# Substitutions in a minibinder against a Vibrio histidine kinase

The target is a signal transduction histidine kinase from Vibrio, possibly just one domain of it.

Target sequence: MHDPIHDLDAAEWIDETIIQQVIHDTDISIMPMLLTSYIEESQIRLQHIEKAIQLTDHAALEFELHTLGSASLALGNRHLSRCAREMERHCQKQQWNEATALYPKLVRIAHWSLIASQERLELGFEV

Starting binder: SLLERLRRFLEELEELMERDGRDDEYFRESFREVRDLLRDPAGNYEESKRALKELVRMLAESPLDREVRRLFVQFILAVYILIRQLR

Predicted starting complex, target first:
Amino acid sequence: MHDPIHDLDAAEWIDETIIQQVIHDTDISIMPMLLTSYIEESQIRLQHIEKAIQLTDHAALEFELHTLGSASLALGNRHLSRCAREMERHCQKQQWNEATALYPKLVRIAHWSLIASQERLELGFEV
Amino acid sequence: SLLERLRRFLEELEELMERDGRDDEYFRESFREVRDLLRDPAGNYEESKRALKELVRMLAESPLDREVRRLFVQFILAVYILIRQLR
């Protein structure tokens, strides 16, 4: 099924320049496990974000959005980081309705971001 | 906070490695250094980057059981994300 949001700049779903920076800063040998860990932790964090919205836990919501924004940028999911940071900025201004209104968009962007990350993982890392 | 989660991560990793009989001085010294750097990551940016590379080397060179290796990678990822925020 076509999702218009998936038409956003393909290079920013997972930014290979940032992936190469991670390899440089760590080591190519751990990249499969590192990327696997990022994907799994991001899925869990999205569940924590949903729970924070349901429970009206504003502190937890802001914390999880901040962490998602930092983690996703560090691993090259630039669209996801941008969306998480937009939501976080609303939280910092105590604009909770505006932050929550972006949650459906966050879920869609995260879906395509983590698929891109999984595809990159499956492509593999050459020594 | 992220720092509290990292300290908890480090404690869990140390306990698991001790249980597996890998509580040697090389690991304890390296983890002590990381714990000290986590007190002020911004003030120790270059040392934190060096410590990260040492953690990666330790992971690559050590015969660790799969579960310990996975937890170690989770810790490395969290430290890396922290370091990237400081840039």

The structures and binding effects below are all computed rather than measured, so they may be mistaken.

## Ser1Asp, Arg70Lys and Tyr80Arg

With Ser1Asp, Arg70Lys and Tyr80Arg, the mutant ranks far worse than the starting binder, which remains the template for further substitutions. Binder Ser1 and Arg70 have little contact to lose, but Tyr80 lies against target Val22, Asp25 and Thr26 and hydrogen-bonds to Asp25. Losing that ring is the likeliest cause, although the mutant cannot be placed reliably on the target.

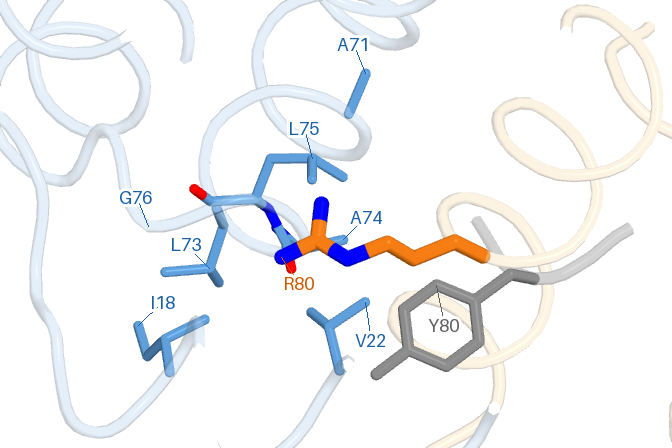
Tyr80Arg overlaid on the template's pose near target Val22, Ala74 and Leu75, with the old side chain gray, the new one orange and target residues blue. Dashes in these pictures mark polar contacts in a single prediction; some don't hold up in repeat predictions, and the text doesn't count them.

## Leu59Met and Arg70Trp

Leu59Met with Arg70Trp is predicted to be very damaging. Binder Met59 packs against target Ile30, which leucine only grazes, and Trp70 spreads over target Met33, Thr36, Ser37 and Glu40, where arginine has no stable partner. These added contacts do not explain the decline.

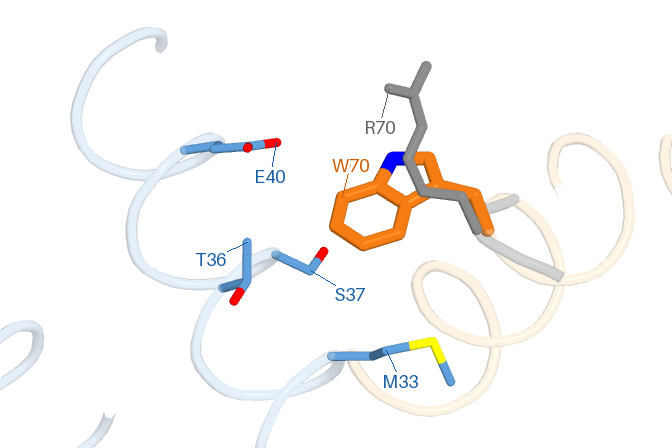
Arg70Trp beside target Met33, Thr36, Ser37 and Glu40.

## Lys53Gln and Ile76Leu

Lys53Gln and Ile76Leu leave predicted affinity about the same, and the template is unchanged. Binder Lys53 hydrogen-bonds to the backbone of target His24, whereas glutamine bonds to that of Asp25. Binder Leu76 settles against target Ile30, and binder Leu59 picks up target Met33. The pair is probably tolerated because one site stays polar and the other hydrophobic.

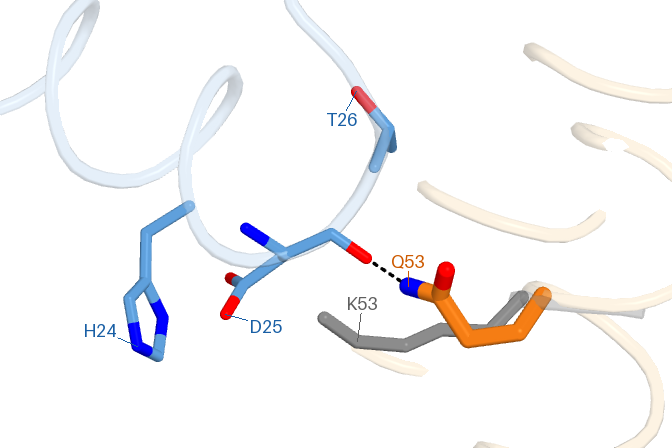
Lys53Gln with target His24, Asp25 and Thr26.

## Leu77Asn, Ile81Leu and Arg84His

Combining Leu77Asn, Ile81Leu and Arg84His decreases predicted affinity sharply and leaves no dependable pose. In the template, binder Leu77 rests on target Leu34, Ser37 and Tyr38, Ile81 on target Ser70 and Ala71, and Arg84 forms a salt bridge with target Asp25. An amide would suit the greasy patch under position 77 poorly, and histidine would weaken the charge pair, but the effects cannot be separated.

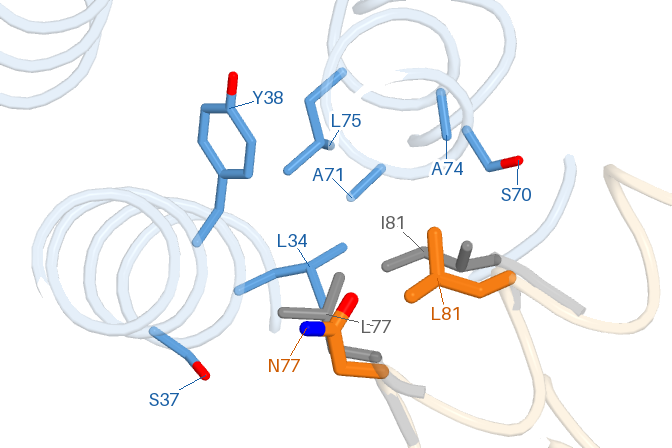
Leu77Asn and Ile81Leu facing target Leu34, Tyr38, Ser70 and Ala71.

## Leu52Thr and Ile76Val

The mutant carrying Leu52Thr and Ile76Val is far inferior by the score. Binder position 52 loses its light touch on target Asp25 and Thr26, and binder Arg5 leaves target Phe63. Yet binder Val76 packs against target Leu34, and binder Lys49 gains a salt bridge to target Asp25. With contacts this mixed, one possibility is that the smaller side chains loosen the binder's own packing.

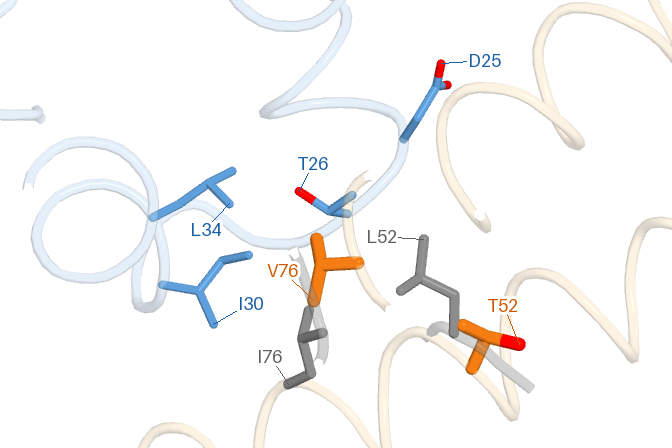
Ile76Val and Leu52Thr near target Asp25, Thr26, Ile30 and Leu34.

## Val73Ile, Gln74Arg and Arg84Lys

Val73Ile, Gln74Arg and Arg84Lys are predicted to be tolerated, ranking about level with the template, and are not adopted. Binder Ile73 keeps valine's contacts with target Met33 and Leu34 and adds Ile30. Binder Arg74 forms a new salt bridge with target Glu41, while Lys84 preserves the one with target Asp25. The extra interactions bring no net benefit.

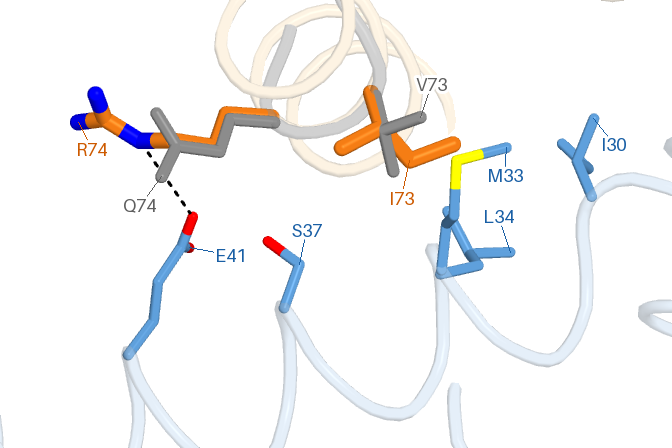
Val73Ile and Gln74Arg along target Ile30, Met33, Leu34 and Glu41.

## Leu2Ile and Arg84Lys

With Leu2Ile and Arg84Lys, predicted affinity increases, and this mutant becomes the template. Binder positions 2 and 5 both lose touch with target Phe63. Binder Lys84 still lies against target Ala74, though this model lacks its salt bridge to target Asp25. The contacts offer no reason for the gain, but they suggest that reaching Phe63 is optional.

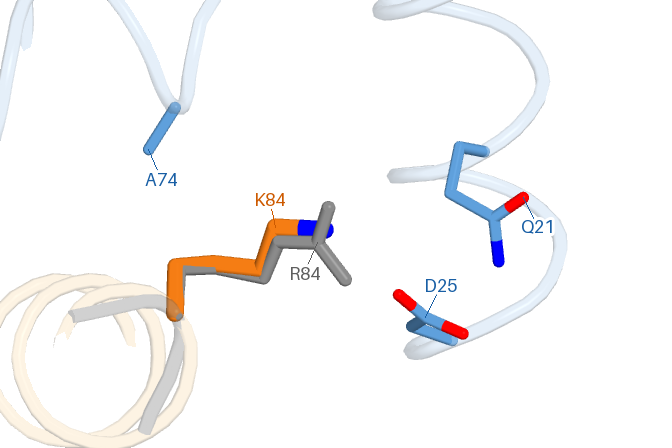
Arg84Lys among target Gln21, Asp25 and Ala74.

## Leu52Gln and Arg69Lys

Adding Leu52Gln and Arg69Lys gives a mutant that ranks far worse than the new template. Binder position 69 has no lasting target contact in either model, Gln52 merely brushes target Thr26, and Lys84 comes off target Ala74. As with threonine, a polar residue at position 52 may disturb how helix 3 supports the interface.

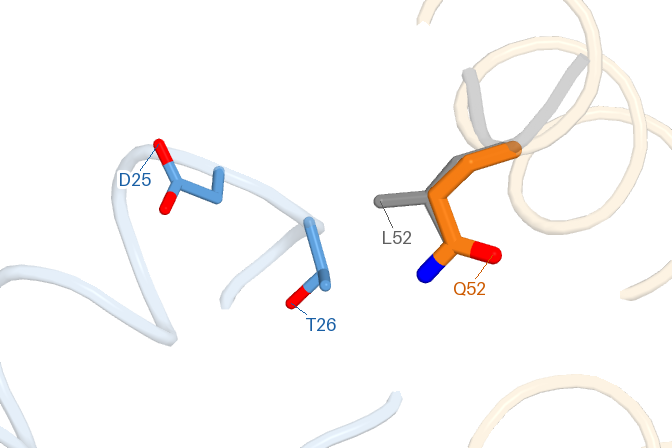
Leu52Gln next to target Asp25 and Thr26.

## Val56His and Ile76Val

Val56His plus Ile76Val is predicted to be severely damaging. Binder Val56 nestles against target Thr26 and Ile30 in the template, where a larger, more polar histidine probably fits badly. However, the mutant's pose is uncertain, and Ile76Val has now accompanied two large losses.

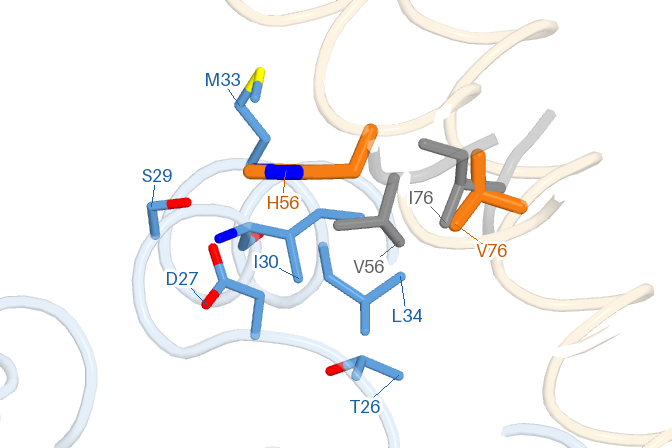
Val56His and Ile76Val around target Thr26, Ile30 and Leu34.

## Arg70Leu, Val73Leu and Lys84Glu

Together, Arg70Leu, Val73Leu and Lys84Glu cause a steep decrease in predicted affinity, with no trustworthy pose. In this template binder Arg70 forms a salt bridge with target Glu40, which leucine cannot do. Leu73 reshapes the side chain facing target Met33 and Leu34, and Glu84 would bring a negative charge near target Asp25. Repulsion there is a plausible contributor.

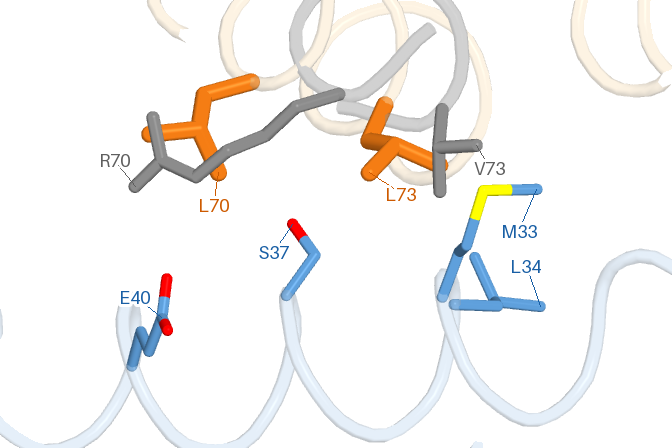
Val73Leu and Arg70Leu opposite target Met33, Leu34 and Glu40.

## Val73Asn and Tyr80Asn

By the score, the Val73Asn and Tyr80Asn mutant is greatly inferior. It has no convincing placement on the target. Binder Val73 normally covers target Met33 and Leu34, and Tyr80 covers target Val22, Asp25 and Thr26. Small polar amides presumably cannot replace that packing and are costly to take out of water.

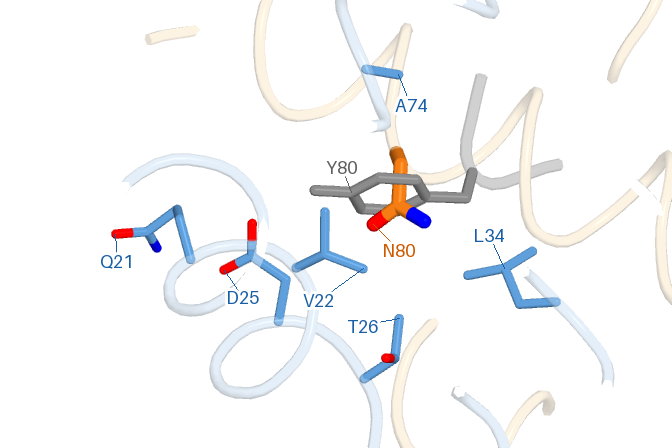
Tyr80Asn with target Val22, Asp25 and Thr26.

## Leu52Asn, Arg70His and Val73Gln

Leu52Asn, Arg70His and Val73Gln make the design rank much worse, and its binding mode is unresolved. Each is a reasonable suspect. Binder position 52 again turns polar, histidine is unlikely to keep the salt bridge to target Glu40, and glutamine would face the hydrophobic target residues Met33 and Leu34.

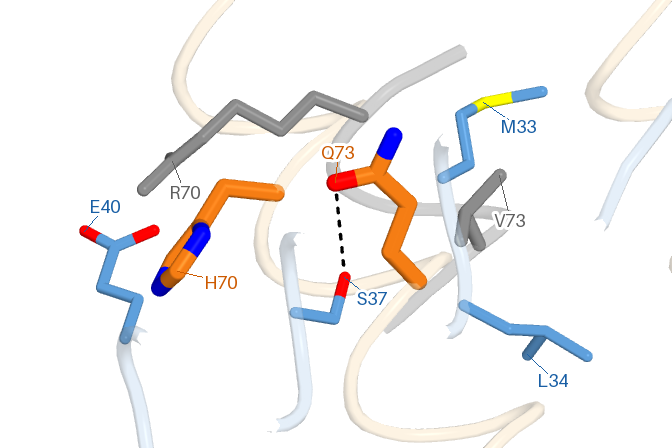
Val73Gln and Arg70His near target Met33, Leu34 and Glu40.

## Leu59Met, Gln74Tyr and Leu77Phe

After Leu59Met, Gln74Tyr and Leu77Phe, predicted affinity decreases greatly. Binder Met59 keeps target Ile30, and Tyr74 gains packing against target Ser37 and Glu41. Phe77 retains target Leu34 but trades Ser37 and Tyr38 for Ala71, Ala74 and Leu75.

Meanwhile binder Val56, Lys84 and Gln85 lose their respective contacts with target Ile30, Ala74 and His66, despite gains elsewhere. The bulky rings may be shifting the whole binder.

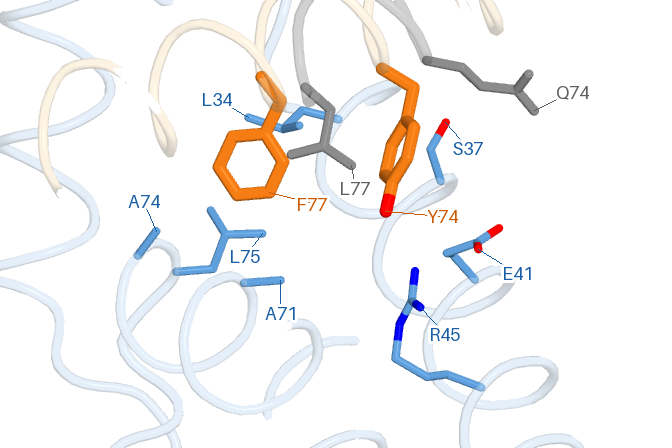
Leu77Phe and Gln74Tyr amid target Leu34, Ser37, Glu41, Ala71 and Leu75.

## Leu52Arg, Arg69Phe and Tyr80Arg

The combination of Leu52Arg, Arg69Phe and Tyr80Arg is far inferior by the score, and no reliable complex emerges. Binder Leu52 and Arg69 make little direct contact in the template, so suspicion again falls on removing Tyr80 from target Val22, Asp25 and Thr26. A charge at position 52 could also upset the fold.

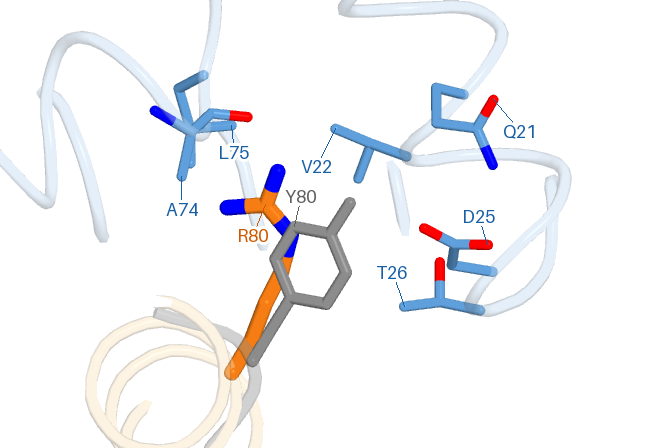
Tyr80Arg superimposed on the template's pose by target Val22, Asp25 and Thr26.

## Ile2Gln, Lys49Met and Ala60Val

Ile2Gln, Lys49Met and Ala60Val are predicted to be advantageous, and all three join Lys84 in the template. None of the replaced residues has a steady hold on the target. Now binder Met49 leans on target Asp25, as does binder Lys53, and Val60 reaches target Asp27 in a loop. Gln2 only skims target Phe63. Broader packing along helix 3 is a likely explanation, though no substitution is tested alone.

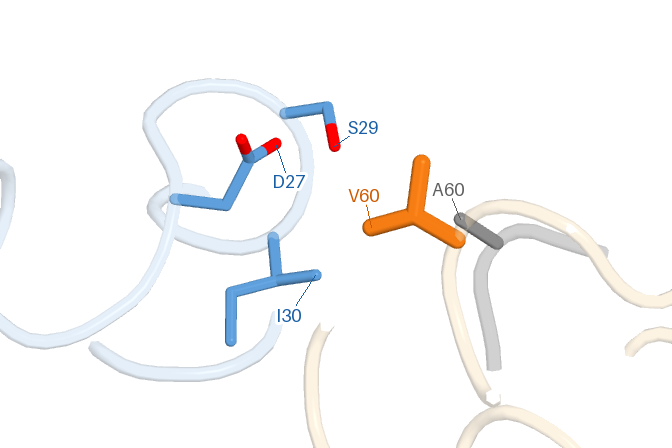
Ala60Val beside target Asp27, Ser29 and Ile30.

## Gln2Leu and Arg5Tyr

With Gln2Leu and Arg5Tyr, the mutant ranks worse and is set aside. Binder position 2 loses its faint contact with target Phe63, position 5 engages nothing steadily before or after, and binder Lys53 gains a hydrogen bond to the backbone of target His24. These small shifts leave the result unexplained.

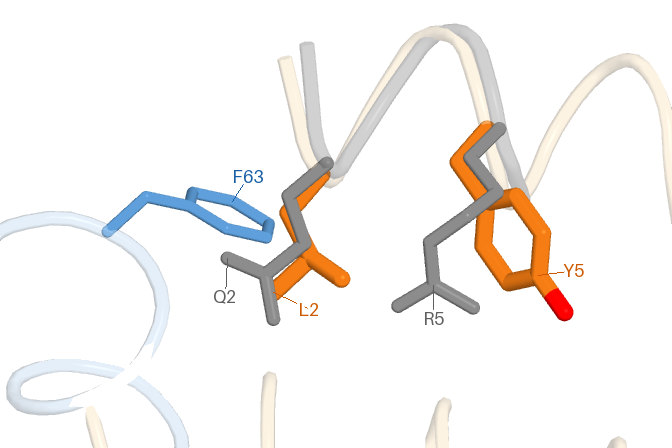
Gln2Leu and Arg5Tyr with target Phe63.

## Tyr45Phe, Arg70Gln and Gln85Leu

Tyr45Phe, Arg70Gln and Gln85Leu decrease predicted affinity, so the template stands. Binder positions 45 and 70 have only glancing contacts here. Leu85 still packs against target Ser70 but cannot make glutamine's hydrogen bond, and binder Val60 loses target Asp27. Either loss could contribute.

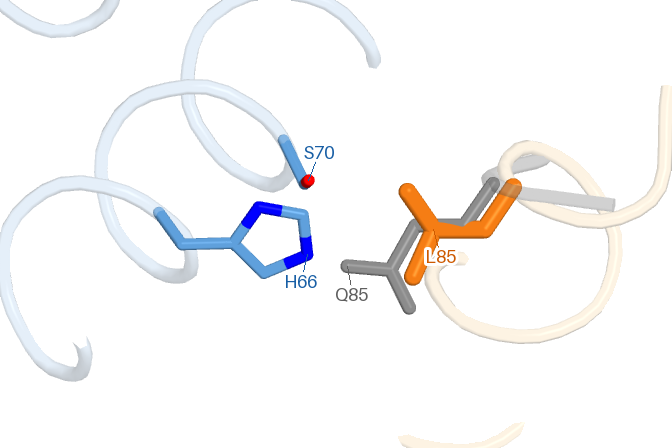
Gln85Leu near target His66 and Ser70.

## What this target wants from a binder

The best design carries Leu2Gln, Lys49Met, Ala60Val and Arg84Lys. It ranks better than the start and has a confidently predicted interface.

Final binder: SQLERLRRFLEELEELMERDGRDDEYFRESFREVRDLLRDPAGNYEESMRALKELVRMLVESPLDREVRRLFVQFILAVYILIKQLR

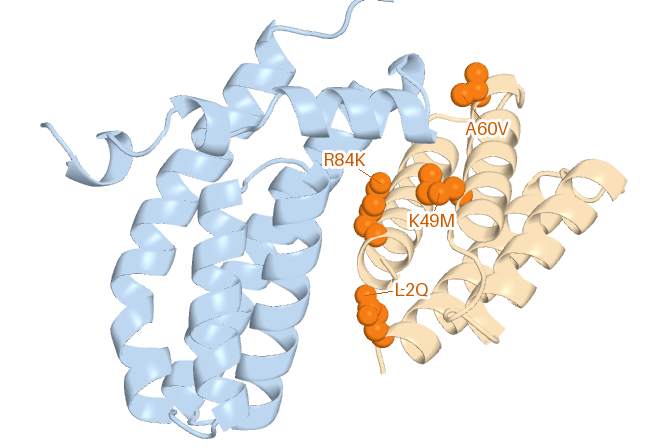
The final complex, with the target pale blue, the binder pale orange and side chains that differ from the start as orange spheres.

The predictions favor an interface built on binder helix 4. Compact hydrophobic residues suit it: valine or isoleucine at 73 against target Met33 and Leu34, leucine at 77 against target Leu34, Ser37 and Tyr38, and isoleucine at 81 against target Ser70 and Ala71. Binder Tyr80 supplies both ring packing and a hydrogen bond to target Asp25. Position 84 is best kept positive, with lysine bridging to that same aspartate in the final model, and binder Gln85 hydrogen-bonds to target Ser70.

On binder helix 3, the favored arrangement has Met49 and Lys53 against target Asp25, Val56 against target Thr26 and Ile30, and Val60 against target Asp27. Binder Leu52 seems worth keeping despite its slight contact.

Since substitutions always come in groups, the cautions are inferences. The predictions argue against polar residues at binder positions 52, 56, 73 and 77, replacing Tyr80, shrinking Ile76 or putting an acid at 84. They also disfavor the mutants with Met59 and large aromatics at 70, 74 or 77, even though those rings add contacts.